# Reshaping an antibody against a Streptomyces protein

Our target was a peptidoglycan binding-like domain-containing protein from Streptomyces, possibly just one domain of it. The site combined short helices, a connecting loop and the C-terminal tail.

Here is the target: MLTGGTLVAALVLAGAPALATPQHSAAQPVRAVTHGSVDVCNFTKSRPTLKLGSSGSAVRQAQCYLNHSLTGRDLAVDGQFGPVTQQATLRFQQCAGIGVDGVVAAQTWSFLVFWGNSTAFVC

And the starting antibody Fv: VH: DVQLQESGPSLVKPSQTLSLTCSVTGDSITRNIVSWIRKFPGNRLEYMGFVLSEGSTHYNPSLKSRISITRDTSKNQYYLDLNSVTTEDTATYYCANRQKDYWGQGTLVTVSA VL: DIVLTQSPATLSVTPGNSVSLSCRASQSVSKNLHWYQQKSHESPRLLIKYASTLESGIPSRFSGSGSGTDFTLSINSVETEDFGMYFCQQRLTLTETFGGGTKLEIK

This is the structural model for those sequences.
Amino acid sequence: MLTGGTLVAALVLAGAPALATPQHSAAQPVRAVTHGSVDVCNFTKSRPTLKLGSSGSAVRQAQCYLNHSLTGRDLAVDGQFGPVTQQATLRFQQCAGIGVDGVVAAQTWSFLVFWGNSTAFVC
Amino acid sequence: DVQLQESGPSLVKPSQTLSLTCSVTGDSITRNIVSWIRKFPGNRLEYMGFVLSEGSTHYNPSLKSRISITRDTSKNQYYLDLNSVTTEDTATYYCANRQKDYWGQGTLVTVSA
Amino acid sequence: DIVLTQSPATLSVTPGNSVSLSCRASQSVSKNLHWYQQKSHESPRLLIKYASTLESGIPSRFSGSGSGTDFTLSINSVETEDFGMYFCQQRLTLTETFGGGTKLEIK
């Protein structure tokens, strides 16, 4: 139950894992996409290929990014890549102008990280 | 099918703003994502940025402090503004769709005193 | 940025012969690599998308292969209209990058 390492605020600058805390950086400027210590989604840094039927922390990560990237989208961040998550992935891919296949692979991960941490929606 | 065409001045003085228009025709229902790319003397291509159909933008970090890409969806026009130009901004400027299967004809812009 | 290195810089060929053009990425781009032709005084023309998919309207003598970091554009039996510049491009990342080009010229 007790796990060290997540407390956040800082990392933002110095996070611990247990408490799944947010990053501790100063307010993020819109100017740069953050790919480091400041990420609005903190389930995992893993980037496996995700598709219908996938499960786990990486699915939670993608669901979190989709929720931050799409207006009117409020996926359950449940780690289950079901039809609703696939539909959100297709919508994201179409609106972001990338390959539209409902699969989260390297390109879609790259775009999810950017748009998920942006102050704007892709659609 | 989609057609894109660049327009704007062919000569700009250093320190001024380079302003170009991309006019898009062909498919009035298509949600357009427009990219700007330039080709320098010596054949180097550089991605400059894009604007999504919803207005959100991405810019090449090398240009971020100087570039603005905007749109007027009622005119189906997309605009490039590049501030504080130098002679190193001399290039042929292209607009293209996101997938790059349609490009404008390109417009040469010379930055010279 | 992902650097794309094209080789050779110039390739001289007699029409009828076949050629291969190389593009190497500084890190994996998976299949997110595209090929363009640009003839003098023209816009770039998309030939191959996603490493190996031939764009509609492009002659079947063009083909692409590769994944990850090493990619090849092949032209089987070069025709006189094929001379010009060839560029590779990656779109894995938002900051798209292009290779330096290969000039295909008549021998």
């Amino acid at each position: 139950m007790l796990t060290g390492g997540t407390l956040v605020a800082a990392l933002v600058l110095a996070g611990a894992p247990a408490l799944a805390t947010p990053q501790h950086s100063a307010a993020q400027p819109v100017r740069a996409v953050t790919h480091g210590s400041v990420d609005v989604c903190n389930f995992t840094k893993s980037r496996p290929t995700l598709k219908l039927g996938s499960s786990g922390s990486a699915v939670r990560q993608a669901q979190c990014y989709l929720n931050h990237s799409l207006t009117g989208r409020d996926l359950a961040v449940d780690g289950q890549f079901g039809p609703v998550t696939q539909q959100a992935t297709l919508r994201f891919q179409q609106c972001a102008g990338i390959g539209v296949d409902g699969v989260v692979a390297a390109q879609t991960w790259s775009f999810l990280v950017f748009w998920g941490n942006s102050t704007a929606f892709v659609c | 099918d989609v057609q894109l065409q660049e327009s704007g001045p062919s000569l700009v003085k250093p320190s001024q703003t380079l302003s170009l228009t991309c006019s898009v025709t062909g498919d009035s229902i298509t949600r357009n994502i427009v990219s700007w790319i330039r080709k320098f003397p010596g054949n180097r291509l550089e991605y400059m940025g894009f604007v999504l159909s919803e207005g959100s933008t991405h810019y090449n970090p090398s240009l971020k402090s100087r570039i603005s890409i905007t749109r007027d969806t009622s005119k189906n026009q997309y605009y490039l503004d590049l501030n504080s130009v130098t002679t190193e901004d001399t290039a042929t400027y292209y607009c293209a769709n996101r997938q790059k299967d349609y490009w404008g004809q390109g417009t040469l812009v010379t930055v010279s005193a | 940025d992902i650097v794309l290195t094209q080789s050779p810089a110039t390739l001289s060929v007699t029409p009828g012969n076949s050629v291969s053009l190389s593009c190497r990425a500084s890190q994996s781009v998976s299949k997110n690599l595209h090929w363009y032709q640009q003839k003098s005084h023209e816009s770039p023309r998309l030939l191959i998308k996603y490493a190996s998919t031939l764009e509609s309207g492009i002659p079947s003598r063009f083909s692409g292969s590769g994944s990850g970091t090493d990619f090849t554009l092949s032209i089987n039996s070069v025709e006189t209209e094929d001379f010009g510049m060839y560029f590779c491009q990656q779109r894995l990342t938002l900051t798209e990058t292009f290779g330096g080009g290969t000039k295909l010229e008549i021998k």

Every structure and binding outcome here was computed, with no measured affinity behind it. Binder residues are marked heavy or light, and all others belong to the target. Numbering runs sequentially along each chain, without an antibody scheme. Each trial started from the best design so far, which we'll call the reference.

## Trial 1: heavy F50S/light Y50P

Heavy F50, in CDR-H2, rested against target W115, while light Y50, in CDR-L2, grazed I98 and G99. The serine/proline variant behaved in prediction as a severely compromised binder. No reliable pose emerged. Lost aromatic packing or a proline-strained loop could have been responsible.

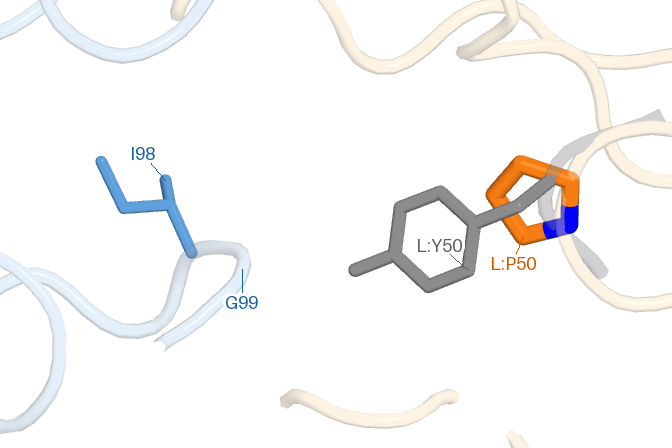
Light Y50P, overlaid on the earlier pose near target I98 and G99, with the old side chain gray, the new orange and the target blue. Dashes in these pictures mark polar contacts in a single prediction; the text follows the consensus of the predictions, so the two can differ.

## Trial 2: light R91S

Light R91, in CDR-L3, hydrogen-bonded to target Q107 through its backbone. With serine there, the binder ranked above the reference in predicted binding, and the change was carried forward. Serine kept that bond and added another to Q107, while light L94 gained contact with W115. A small polar side chain may have let the loop settle more comfortably.

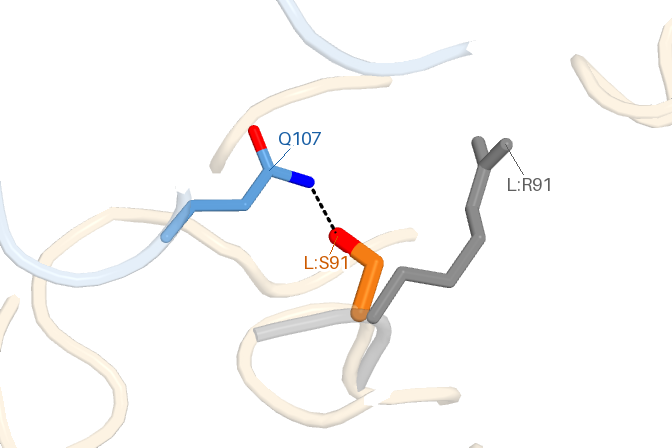
Light R91S beside target Q107.

## Trial 3: light L92H

Next door, light L92 lay against target A106 and Q107, its backbone bonded to S110. With histidine in place, the design was expected to bind far worse. It could not be placed with confidence. Perhaps a polar, rigid ring fitted this helix less well than leucine did.

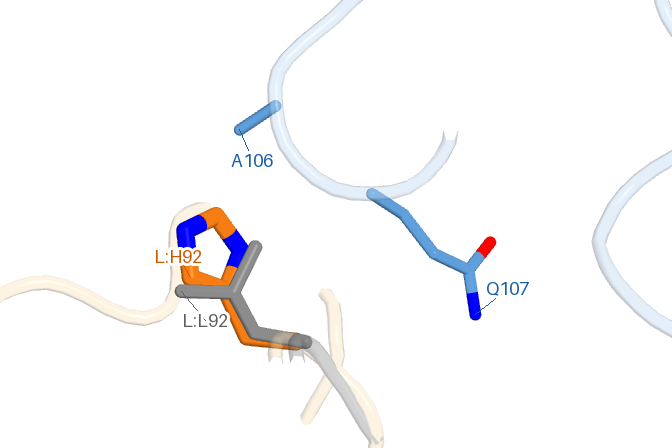
Light L92H, overlaid on the earlier pose near target A106 and Q107.

## Trial 4: heavy R98F

In CDR-H3, heavy R98 leaned on target G97 and hydrogen-bonded to its backbone. Phenylalanine was flagged for a large predicted loss of affinity. The binder took a different pose, in which the ring found no lasting partner. The exposed loop backbone probably favored a hydrogen-bond donor, which phenylalanine's side chain lacks.

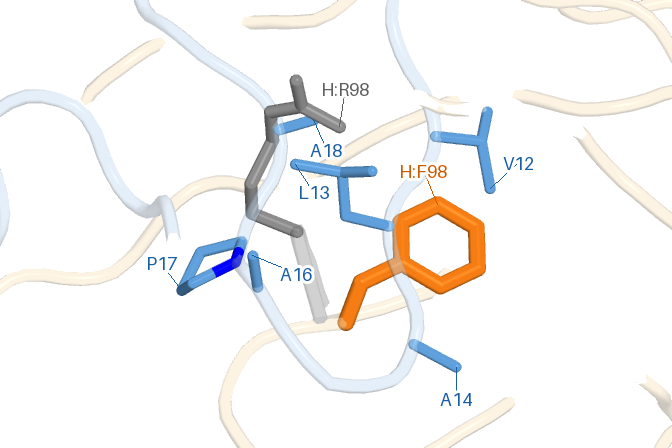
Heavy R98F in the variant's pose, with target V12, L13, A14 and A16 to A18.

## Trial 5: heavy T57V

Heavy T57, in CDR-H2, only brushed target W115. Next to the reference, the valine variant was predicted to bind about equally well. The pose shifted and valine met target V30, apparently for no net benefit, so threonine stayed.

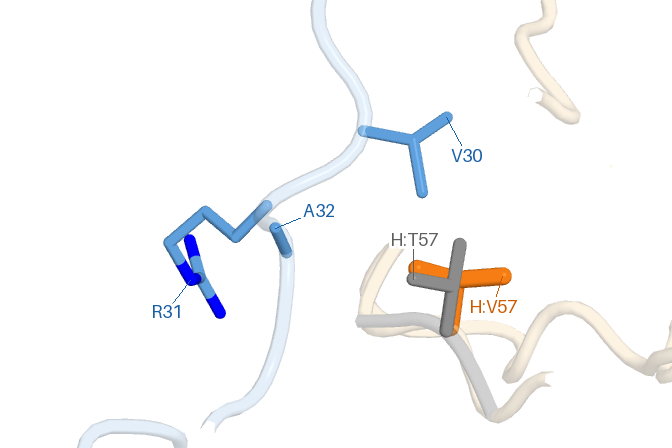
Heavy T57V in the variant's pose, near target V30, R31 and A32.

## Trial 6: heavy E54L/light L92M

Heavy E54, in CDR-H2, touched the target's tail at V122 and C123, and light L92 contacted A106, Q107 and S110. Carrying leucine and methionine, the binder was modelled as binding far worse than the reference. Heavy L54 retained only C123, and light M92 lost Q107 while keeping its other partners. Thinner packing at either spot might explain the drop.

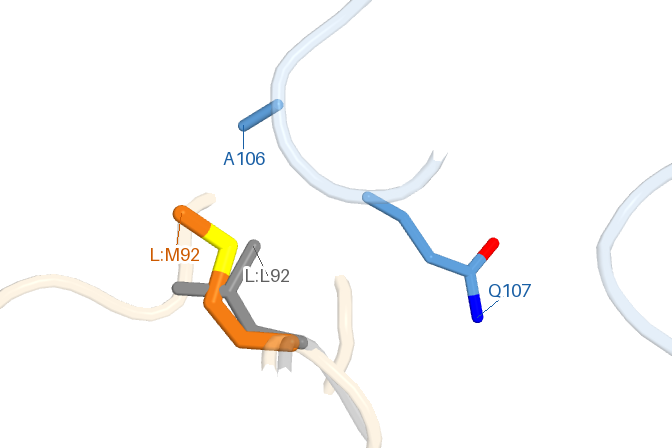
Light L92M beside target A106 and Q107.

## Trial 7: light L92M/T93G

Methionine again replaced light L92 against target A106, Q107 and S110, while glycine replaced light T93, which skimmed S110 and F111. This variant behaved as a much weaker binder in prediction, with no dependable pose. Glycine may have loosened CDR-L3. Methionine had now appeared in two losses, which cast suspicion on it, though it was never tried alone.

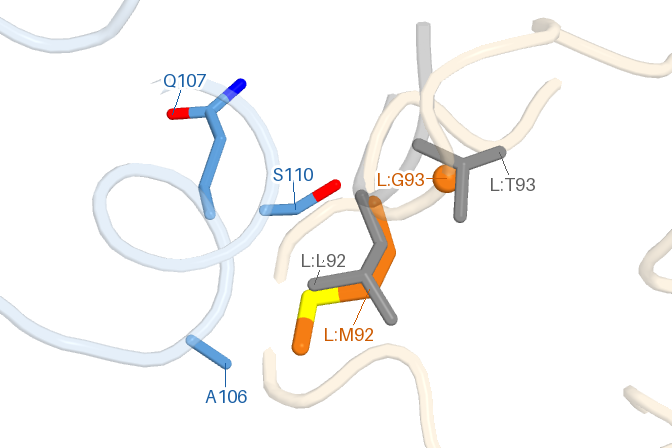
Light L92M/T93G, overlaid on the earlier pose near target A106, Q107 and S110.

## Trial 8: heavy E54N/light L94P

Heavy E54 sat against target V122 and C123, and light L94, in CDR-L3, against F111, F114 and W115. With asparagine and proline, predicted binding ranked above the reference, and both changes were kept.

Heavy N54 hydrogen-bonded to the backbone of F121 and V122. An amide can donate hydrogen bonds where a carboxylate cannot, which plausibly suited the tail. Light P94 gave up W115 but stayed on F111 and F114, and may have stiffened its loop. We can't divide the credit between them.

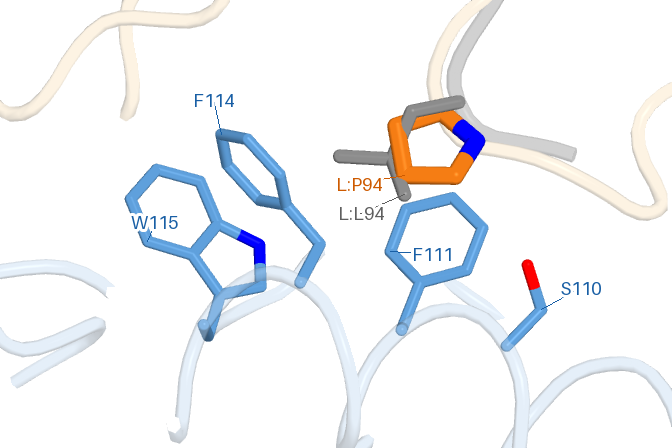
Light L94P among target S110, F111, F114 and W115.

## Trial 9: heavy I33R

Heavy I33, in CDR-H1, made glancing contact with target C95, A96 and G97. With arginine in place, the design was expected to bind far worse. Arginine bonded to the backbone of A96, but heavy L52 lost its contact with that residue. The long, charged newcomer may have crowded a useful neighbor.

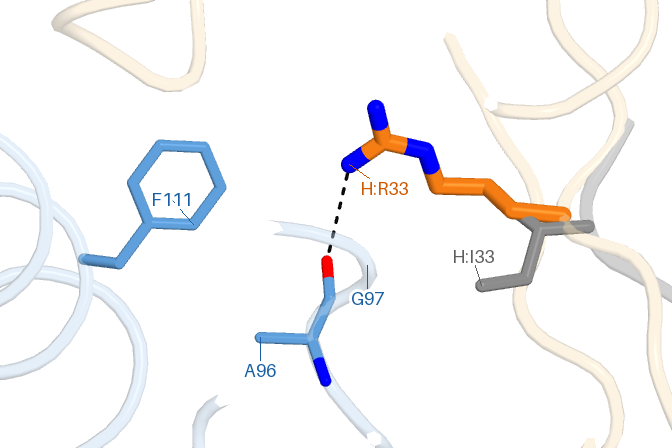
Heavy I33R near target A96, G97 and F111.

## Trial 10: heavy N54G/H58F

Within CDR-H2, heavy N54 bonded to the target's tail and heavy H58 rested on F114. The glycine/phenylalanine pair was flagged for a predicted loss of affinity. Heavy F58 still met F114, whereas heavy G54 held nothing consistently. Losing those tail contacts seems the likelier cause, though the changes weren't separated.

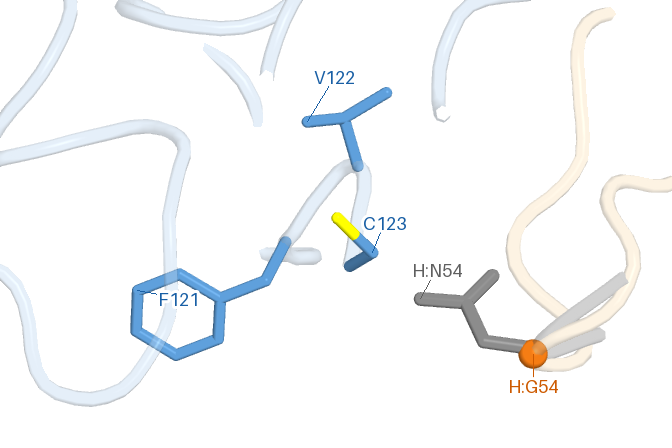
Heavy N54G beside target F121, V122 and C123.

## Trial 11: heavy L52W/R98S

Heavy L52, in CDR-H2, nestled among target A96, W115 and V122, and heavy R98 held G97. Next to the reference, the tryptophan/serine variant was predicted to bind worse.

Tryptophan touched A96, F114 and W115 and bonded to the A96 backbone, while serine scarcely reached G97. Heavy Q99 and light Y50 gained bonds to the backbone of G97 and G99, respectively. But heavy F50 lost W115, heavy N54 its bond to V122, and heavy S56 its bond to F121. The new contacts apparently did not repay the old.

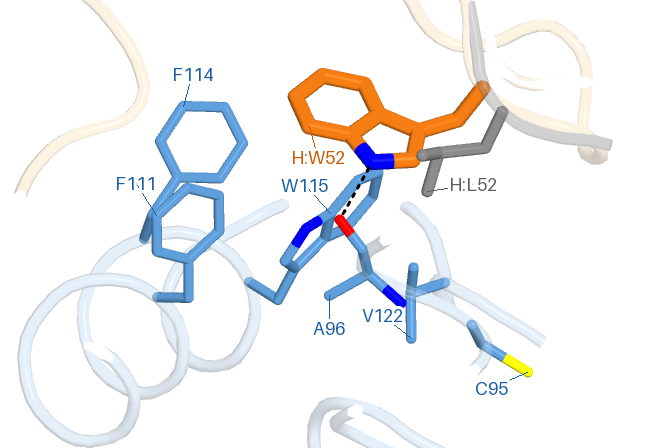
Heavy L52W among target C95, A96, F111, F114, W115 and V122.

## Trial 12: heavy Q99H

Heavy Q99, in CDR-H3, had no regular partner on the target. Carrying histidine, the binder was modelled as binding worse than the reference. The ring grazed G97 and the pose shifted, but the contacts offered no clear explanation.

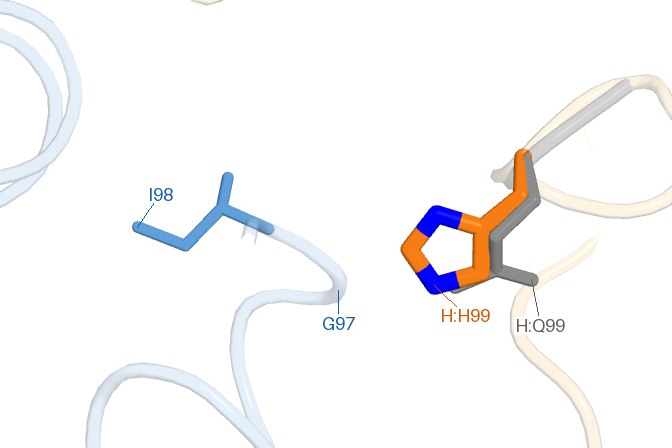
Heavy Q99H near target G97 and I98.

## Trial 13: heavy L52Y/S56G

Heavy L52 contacted target A96, W115 and V122, while nearby heavy S56 touched W115 and bonded to the F121 backbone. The tyrosine/glycine variant behaved in prediction as a badly compromised binder.

Tyrosine kept leucine's partners, added C95 and hydrogen-bonded to A96 and W115, and light Y50 bonded to G99. Yet glycine lost the F121 bond, and heavy F50 again lost W115. Both large rings at heavy 52 may have displaced that packing, although neither came alone.

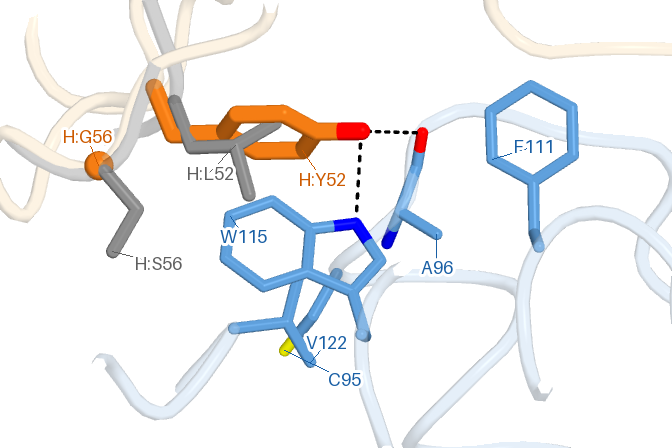
Heavy L52Y/S56G among target C95, A96, F111, W115 and V122.

## Trial 14: light Y50R

Light Y50 made only faint contact with target G99. With arginine, predicted binding ranked far below the reference, and no trustworthy pose remained. So slight a contact doesn't explain that. Tyrosine may have supported the surrounding loops, which would also fit the earlier proline result.

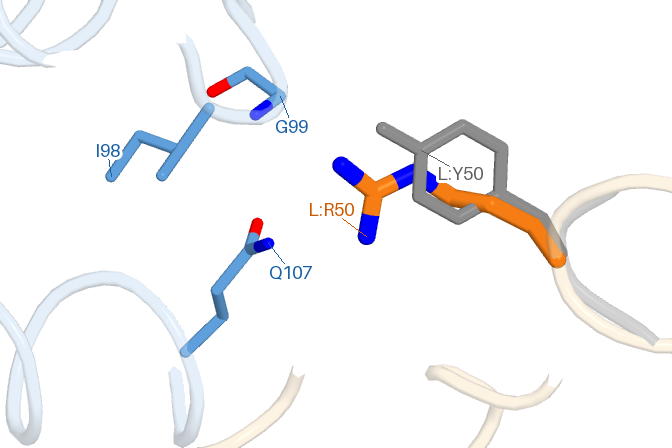
Light Y50R, overlaid on the earlier pose near target I98, G99 and Q107.

## Trial 15: heavy N54F/light S30W

Heavy N54 bonded to target F121 and V122, and light S30, in CDR-L1, just reached A106. With phenylalanine and tryptophan in place, the design was expected to bind about the same, and the reference stood. In a shifted pose, heavy F54 lay against T71, F121, V122 and C123, and light W30 against A106. Added packing may have offset the lost hydrogen bonds.

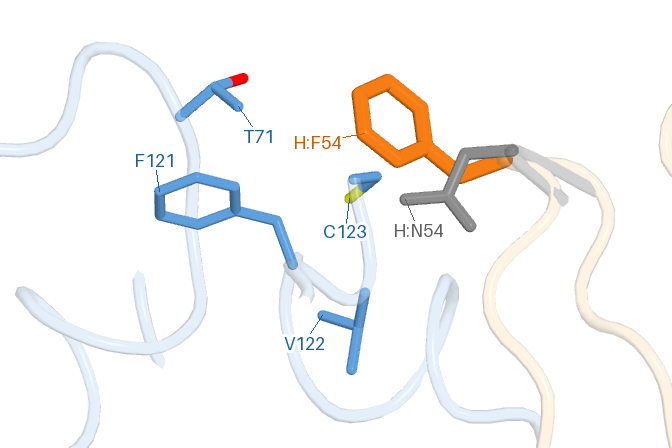
Heavy N54F near target T71, F121, V122 and C123.

## Heavy E54N/light R91S/light L94P

The best design carried these three changes and was predicted to bind far better than the start, with a confidently modelled interface.

Here is its sequence: VH: DVQLQESGPSLVKPSQTLSLTCSVTGDSITRNIVSWIRKFPGNRLEYMGFVLSNGSTHYNPSLKSRISITRDTSKNQYYLDLNSVTTEDTATYYCANRQKDYWGQGTLVTVSA VL: DIVLTQSPATLSVTPGNSVSLSCRASQSVSKNLHWYQQKSHESPRLLIKYASTLESGIPSRFSGSGSGTDFTLSINSVETEDFGMYFCQQSLTPTETFGGGTKLEIK

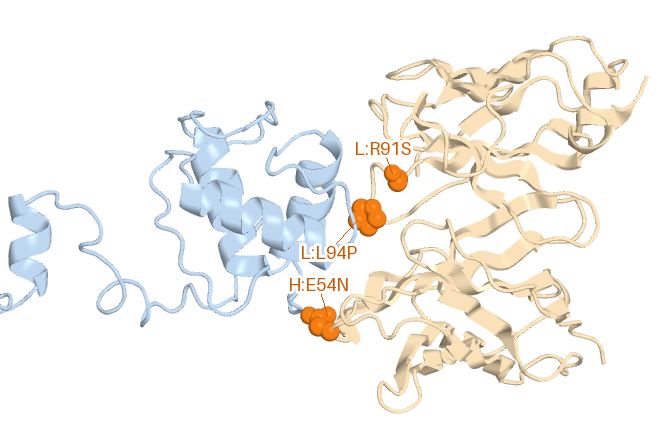
The whole complex, target pale blue and binder pale orange, with heavy E54N and light R91S/L94P as orange spheres.

So what did this target want? Around its aromatic helix, the predictions favored close packing: heavy F50 and L52 on W115, heavy H58 on F114, and light P94 on F111 and F114. Near Q107, they favored a small polar residue at light 91 and leucine at light 92, alongside light N32.

Along exposed target backbone, they favored hydrogen-bonding side chains: heavy R31 at Q94, heavy R98 at G97, and heavy N54 and S56 at the tail. Phenylalanine at heavy 54 was a comparable alternative when paired with light W30.

They argued against replacing light L92 or heavy R98 and, less certainly, against large rings at heavy 52. Nor were the lightly engaged heavy I33, heavy Q99 and light Y50 free to change. Above all, the predictions disfavored new hydrogen bonds that came at the expense of the packing by heavy F50 and L52.